The target was a NUDIX hydrolase from Pleomorphochaeta sp., or possibly one domain of it.

Target sequence: MKDCKGAAILIYKRKNDEIEVLLGKRKYFPNIGFWGIPGGKMEDKDNNNFEQTAKRECFEETGIEINNNLILLDEIRDNKFIWNTYVAQVDENTTNIFKEEVLESAWFNVKSLPSPLVDLLEDQIIRAKSIILNK

Starting nanobody, numbered sequentially: QVQLVESGGGLVQAGGSLRLSCAASGFSISGYAGAWYRQAPGKEREWVAAIIARSGSARYADSVKGRFTISRDNAKNTVYLQMNSLKPEDTAVYYCNVVRSVGTMIIDQYWGQGTQVTVSA

The two are predicted to dock like this:
Amino acid sequence: MKDCKGAAILIYKRKNDEIEVLLGKRKYFPNIGFWGIPGGKMEDKDNNNFEQTAKRECFEETGIEINNNLILLDEIRDNKFIWNTYVAQVDENTTNIFKEEVLESAWFNVKSLPSPLVDLLEDQIIRAKSIILNK
Amino acid sequence: QVQLVESGGGLVQAGGSLRLSCAASGFSISGYAGAWYRQAPGKEREWVAAIIARSGSARYADSVKGRFTISRDNAKNTVYLQMNSLKPEDTAVYYCNVVRSVGTMIIDQYWGQGTQVTVSA
């Protein structure tokens, strides 16, 4: 059957020694009211490029334009799909614009995450923190 | 053969309770989010409750908060809806839905055929 390809991106900024991540409260099922990160299905205009998918979804959902190379955090796949999650740093003064896809969005210190989070996200943030601190 | 089958519906007096079951066969519900929807005659299908795949976190429509509880038992391959303090306006056909997704991407999903719940005054 036709494979589904998609990507997500964990956006972070450093403010002094603190790490903040951008989360959005999802508006639609299956994750209504759960906090997640920008992401979505690959489209033809992404030219089969997962990083392009992640950057496009980030811009569409948050208004943030990512021009940097991304760090691959993980790949989740089976015989029906491939889903890549990336990490990207933005400037500490970066702000976002409300988008229709979420109820609200905000920056959260990784030590004080909101609840509830979409599945796997807490573990992903923990692993991302390790990568960020070892840069 | 893949299917979802709802059960546990029926006739109950206002203030009563029912427990709906949604049993899956032909696949494992592990990794799927579960949901219940309902449709009263002449109305559009509306979302009632959802339970996220791994963490078991649940969300509810305002009209059922505090009265309904969604749960899952992966070993029995079943999603449940416990309905307490039932009201006549809860009368509807109740549908089970399971969705496997990653992030915002739906990979696949299944629907049950529905079970009738009737709450008499």

Every structure described here, and every gain, loss or tie, was a computational estimate rather than a measurement.

The first mutant placed phenylalanine at the binder's Ile52 and arginine at Ala53 and Gly103. In CDR2, Ile52 had rested against target Phe34, Val118 and Asp119, and Ala53 had formed a backbone hydrogen bond with Asp119. Gly103, in CDR3, had grazed target Asn31 and Trp83. Predicted affinity fell sharply relative to the starting design. No reliable binding arrangement emerged, perhaps because of the added bulk.

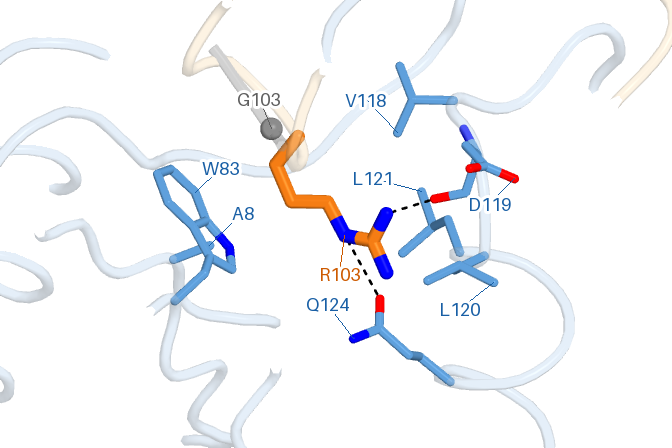
Arginine in place of Gly103 near target Trp83, Val118 and Asp119, with the old residue gray, the new orange and the target blue. Dashes in these pictures mark polar contacts in a single prediction; the description keeps to bonds found in a majority of the models.

The next mutant had arginine in place of Ser55, aspartate in place of Ser101 and tyrosine in place of Gly103. Ser55 had hydrogen-bonded to target Asp119, and Ser101 had brushed target Pro30. With these changes, modelled binding weakened. Arg55 formed a salt bridge with target Asp119, Asp101 hydrogen-bonded to Asn31, and Tyr103 lay against Ala8, Ile37, Trp83 and Val118. The binder's Arg54 lost its backbone bond to Asp119, but the contacts did not clearly explain the decline.

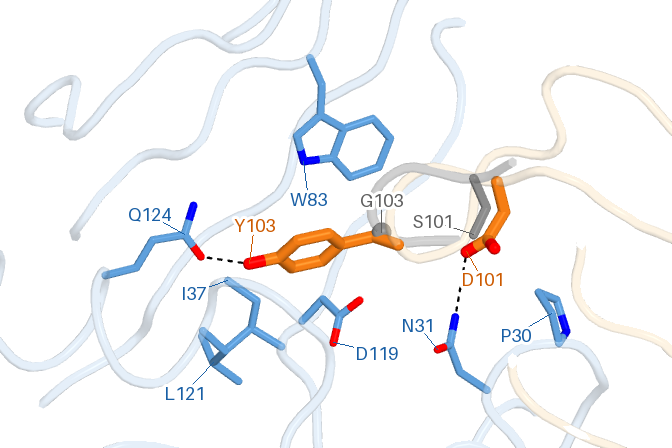
Tyrosine at 103 and aspartate at 101, with target Pro30, Asn31, Ile37 and Trp83.

Phenylalanine, glycine and proline then replaced Ala50, Ala58 and Gly103, respectively. Ala50 had lain against target Phe29, and Ala58 had skimmed Phe34. Binding was predicted to drop steeply, and the binder could not be placed reliably. Crowding at Phe29 or altered backbone flexibility may have contributed.

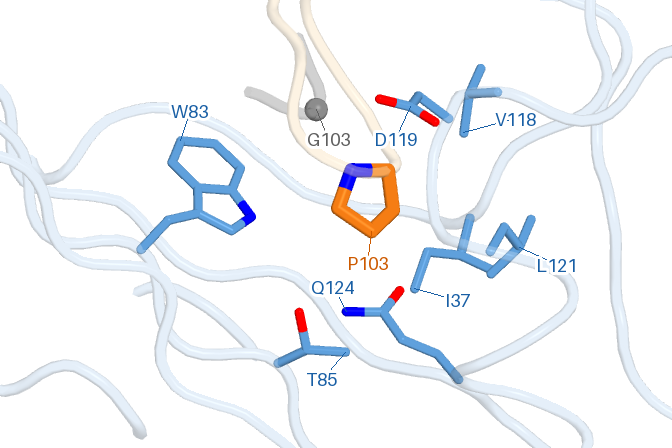
Proline in place of Gly103, with target Ile37, Trp83 and Val118.

Threonine was tried in place of Ser57, a CDR2 residue touching target Phe34. In its presence, predicted binding appeared unaffected. Threonine kept that contact, and its extra methyl group seemed to add little.

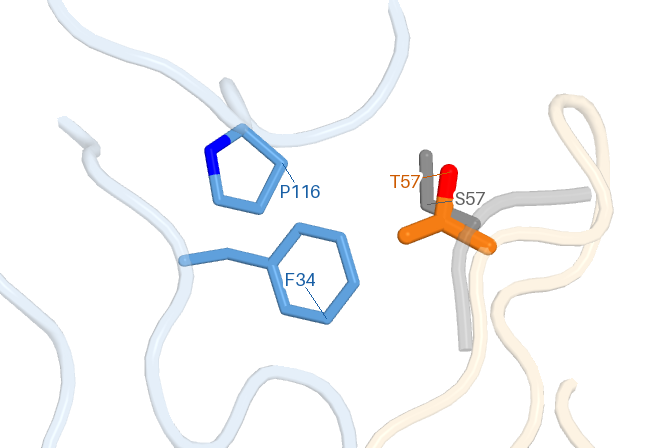
Threonine in place of Ser57, with target Phe34 and Pro116.

Another mutant carried serine in place of Ala33, asparagine in place of Thr104 and valine in place of Ile107. Ala33, in CDR1, had grazed target Pro30. In CDR3, Thr104 had hydrogen-bonded to the backbone of target Gly39, and Ile107 had touched Lys80 and Phe81. Computed affinity increased, and this became the working design. Ser33 met target Phe29, Val107 retained Phe81, and Asn104 bonded to the backbones of both Ile37 and Gly39, as suits an amide. The binder's Arg54 also traded its backbone bond to target Asp119 for a salt bridge. No single change could be credited.

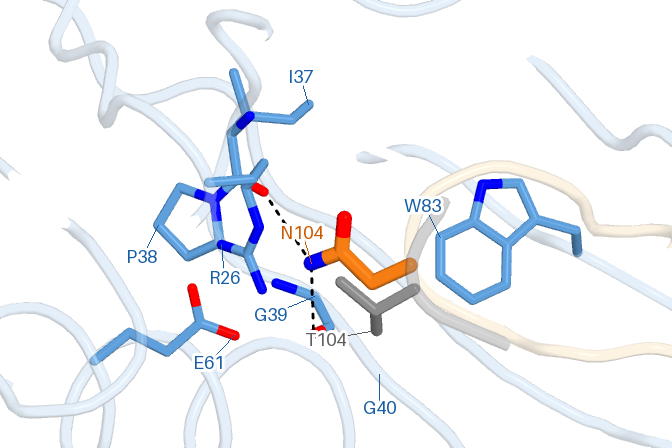
Asparagine in place of Thr104, with target Arg26, Ile37, Gly39 and Glu61.

Methionine was next put in place of Gly103, whose backbone now hydrogen-bonded to target Asn31. The modelled interaction stayed about as strong. Methionine kept the bond and reached target Ile37, Trp83 and Val118, so there was apparently room here, but little reward for filling it.

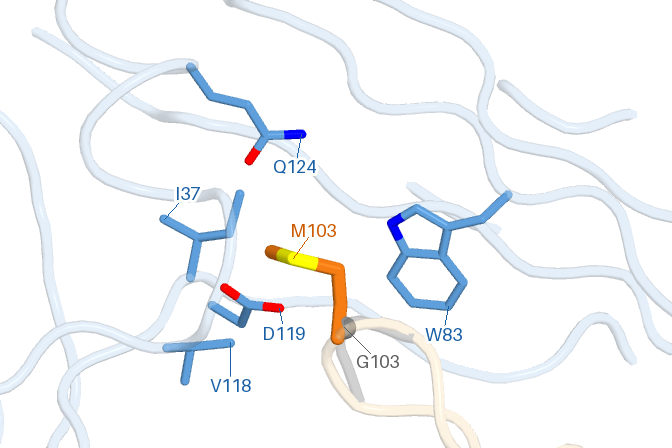
Methionine in place of Gly103, with target Ile37, Trp83 and Val118.

Methionine at 103 was then combined with leucine in place of Gly34, which had skimmed target Phe29, and methionine in place of Val107, which had touched Phe81. Binding was predicted to go down sharply, with no dependable pose. Since Met103 alone had been tolerated, suspicion fell on the other changes or the combination.

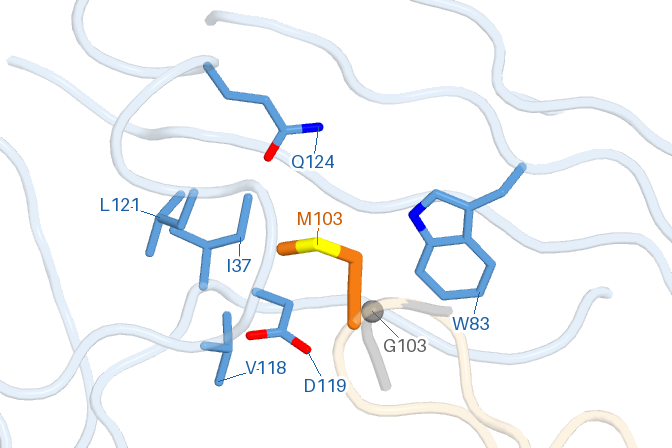
Methionine at 103 in the combined mutant, with target Ile37, Trp83 and Leu121.

Valine, isoleucine and tyrosine replaced Gly34, Arg59 and Val102, respectively. Gly34 had been at the edge of target Phe29, Arg59 had touched Ile32 and bonded to its backbone, and Val102 had lain against Phe81 and Trp83. Modelled binding appeared diminished. Val34 made no steady contact, Ile59 lost the hydrogen bond, and Tyr102 reached further, to target Ile76 and Leu120. The binder's Val99, Asn104 and Met105 each lost some packing, suggesting that CDR3 had shifted.

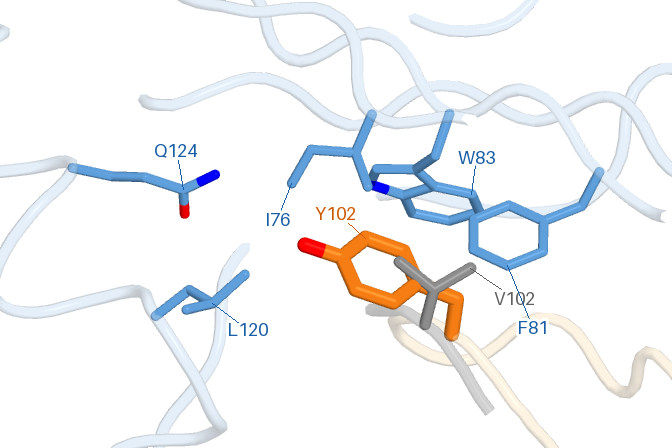
Tyrosine in place of Val102, with target Ile76, Phe81, Trp83 and Leu120.

Proline alone was tried in place of Arg59, the CDR2 partner of target Ile32. Predicted affinity roughly matched the working design. Pro59 made no lasting contact, while the binder's Ser55 picked up target Phe34. The arginine's hydrogen bond therefore seemed dispensable.

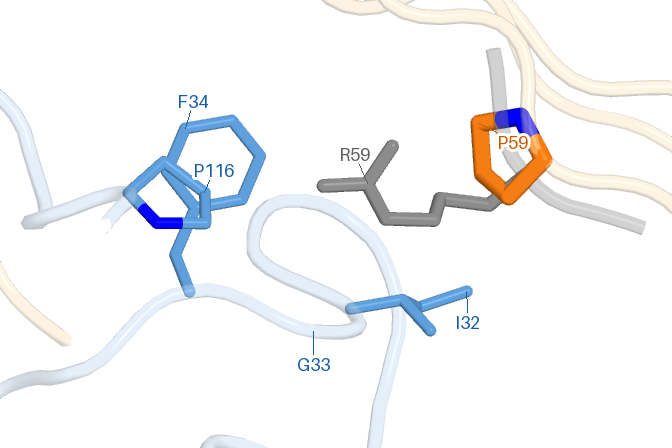
Proline in place of Arg59, with target Ile32, Gly33 and Phe34.

Isoleucine was restored in place of Val107, beside target Phe81. Binding was expected to persist essentially unchanged. Isoleucine touched the same ring, and the binder's Asn104 gained a hydrogen bond to target Glu61. Valine was thus unlikely to have driven the earlier gain.

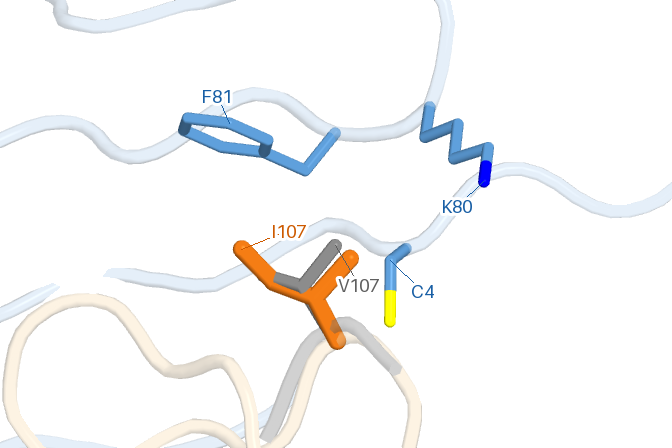
Isoleucine in place of Val107, with target Lys80 and Phe81.

Leucine was put in place of Ser57, which in the working design only brushed target Phe34. Computed binding stayed flat. Leucine reached both Phe34 and target Pro116, possibly at the cost of immobilizing a longer side chain.

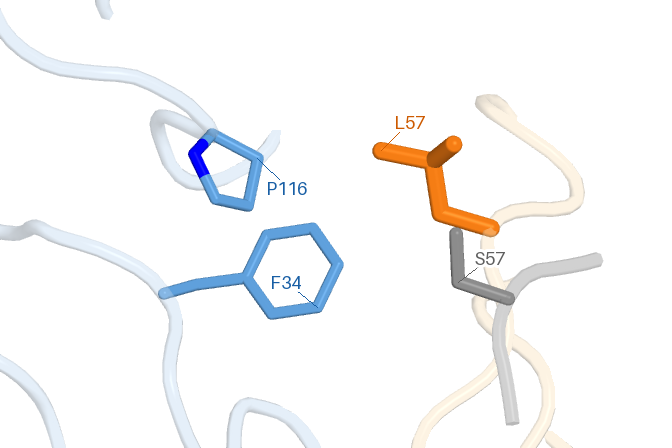
Leucine in place of Ser57, with target Phe34 and Pro116.

Tyrosine replaced Arg100, a CDR3 residue that had formed a salt bridge with target Asp78 while lying near the like charge of Lys80. Predicted binding appeared unaffected. Tyr100 settled against target Phe81, and that packing, with relief from repulsion, may have offset the lost bridge.

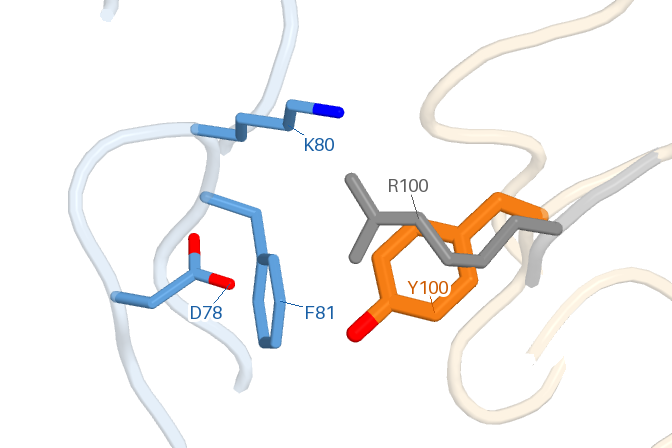
Tyrosine in place of Arg100, with target Asp78, Lys80 and Phe81.

The following mutant had proline in place of Ser33, glutamine in place of Arg54 and lysine in place of Val107. The old residues had engaged target Phe29, Asp119 and Phe81, respectively. Predicted affinity decreased greatly, and no credible pose was found. Proline could have distorted CDR1, glutamine could not form a salt bridge, and lysine might have repelled target Lys80, but these effects were not separated.

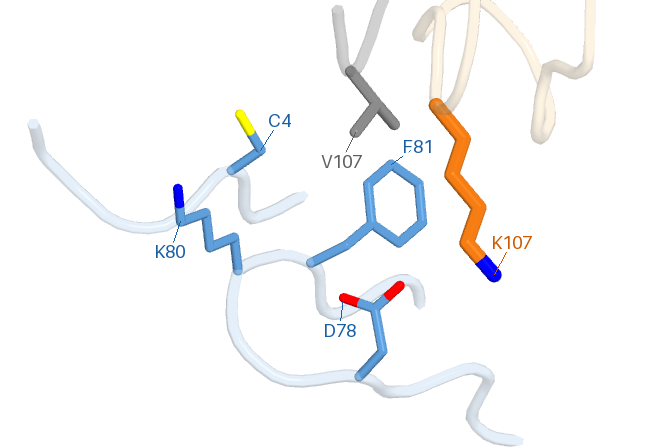
Lysine in place of Val107, with target Asp78, Lys80 and Phe81.

Asparagine was tried in place of Ile52, which by now leaned only on target Phe34. The modelled interaction strengthened, and this mutant became the working design. Asn52 still touched Phe34, while the binder's Gly103 lost its bond to target Asn31. The contacts did not explain the gain, though a polar residue may have suited CDR2 better.

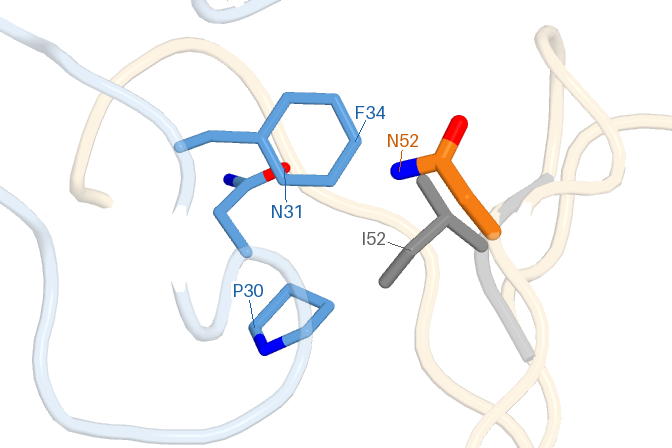
Asparagine in place of Ile52, with target Pro30, Asn31 and Phe34.

Leucine replaced Ala35, a CDR1 residue lying against target Phe29. Binding was predicted to fall steeply. Leucine still touched the ring, but the binder's Ser33, Ala50 and Val99 all lost it. The larger side chain had probably pushed Phe29 out of the pocket these residues formed.

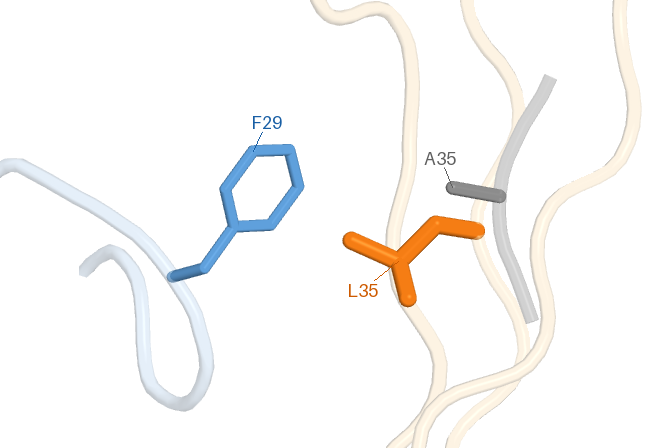
Leucine in place of Ala35, with target Phe29.

Valine was put in place of Ser57, still only lightly touching target Phe34. In its presence, computed binding appeared enhanced, and the change joined the working design. Valine sat against the ring, plausibly helped by being shorter than leucine and less polar than threonine. Those residues had been tested alongside Ile52, however, so the comparison was imperfect.

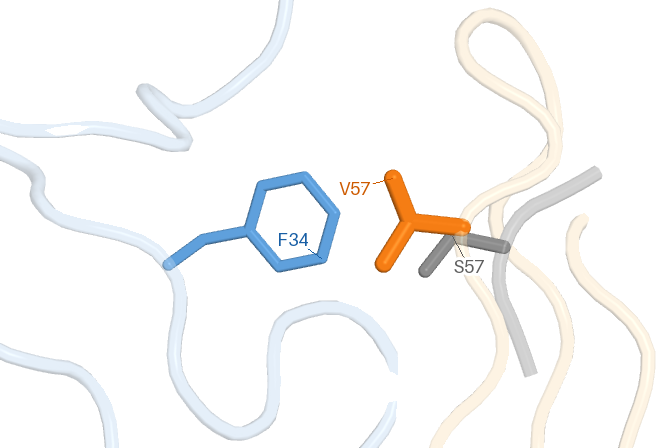
Valine in place of Ser57, with target Phe34.

Alanine replaced Gly34, at the fringe of target Phe29. Predicted affinity was about level with the working design. Alanine likewise only grazed the ring. A methyl group evidently fitted, whereas valine and leucine had appeared only in poorer mutants with other changes.

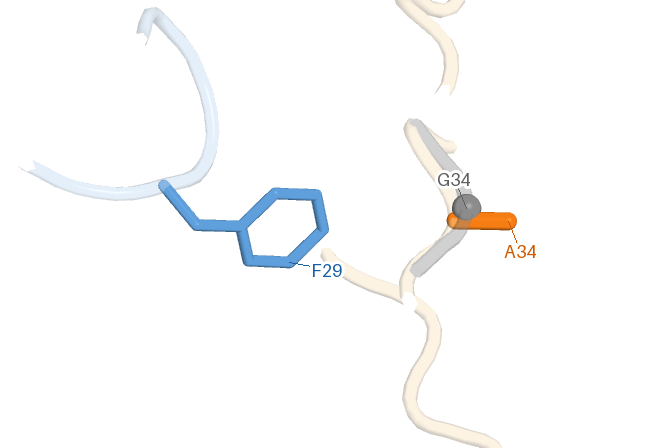
Alanine in place of Gly34, with target Phe29.

Asparagine was tried in place of Ser33, which touched target Phe29. Modelled binding held steady. Asn33 added contact with target Pro30, but the binder's Arg54 lost its salt bridge to Asp119, and the effects may have cancelled.

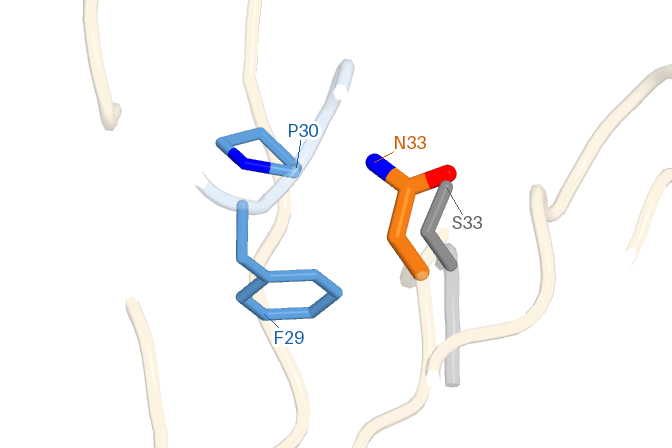
Asparagine in place of Ser33, with target Phe29 and Pro30.

The best design carried Ser33, Asn52, Val57, Asn104 and Val107, and was predicted to bind far better than the starting nanobody.

Final sequence: QVQLVESGGGLVQAGGSLRLSCAASGFSISGYSGAWYRQAPGKEREWVAAINARSGVARYADSVKGRFTISRDNAKNTVYLQMNSLKPEDTAVYYCNVVRSVGNMIVDQYWGQGTQVTVSA

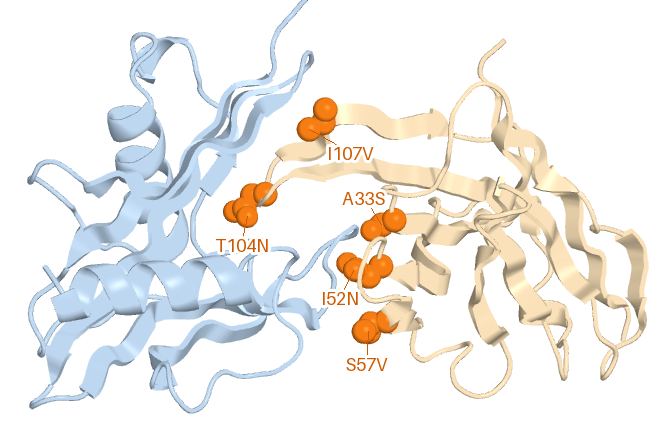
The final complex, with the target pale blue, the binder pale orange and the changed side chains as orange spheres.

The predictions favored a binder that fitted closely around the target's aromatic rings. Target Phe29 was held by compact residues at binder positions 33, 35, 50 and 99, with alanine clearly preferred to leucine at 35. Target Phe34 was best served by asparagine at 52 and valine at 57, while framework Trp47 covered target Ile32. In CDR3, hydrophobic Val102, Met105 and either valine or isoleucine at 107 covered target Phe81 and Trp83.

Among the polar contacts, the binder's Asn104 bonded to target Glu61 and the backbones of Ile37 and Gly39, and its Arg54 and Asp108 paired with target Asp119 and Lys80. The arginines at 59 and 100 appeared replaceable. The predictions argued most clearly against bulk at 35 and, less certainly, at 34 and 50. They gave no reason to enlarge Gly103, where added contact brought no computed gain.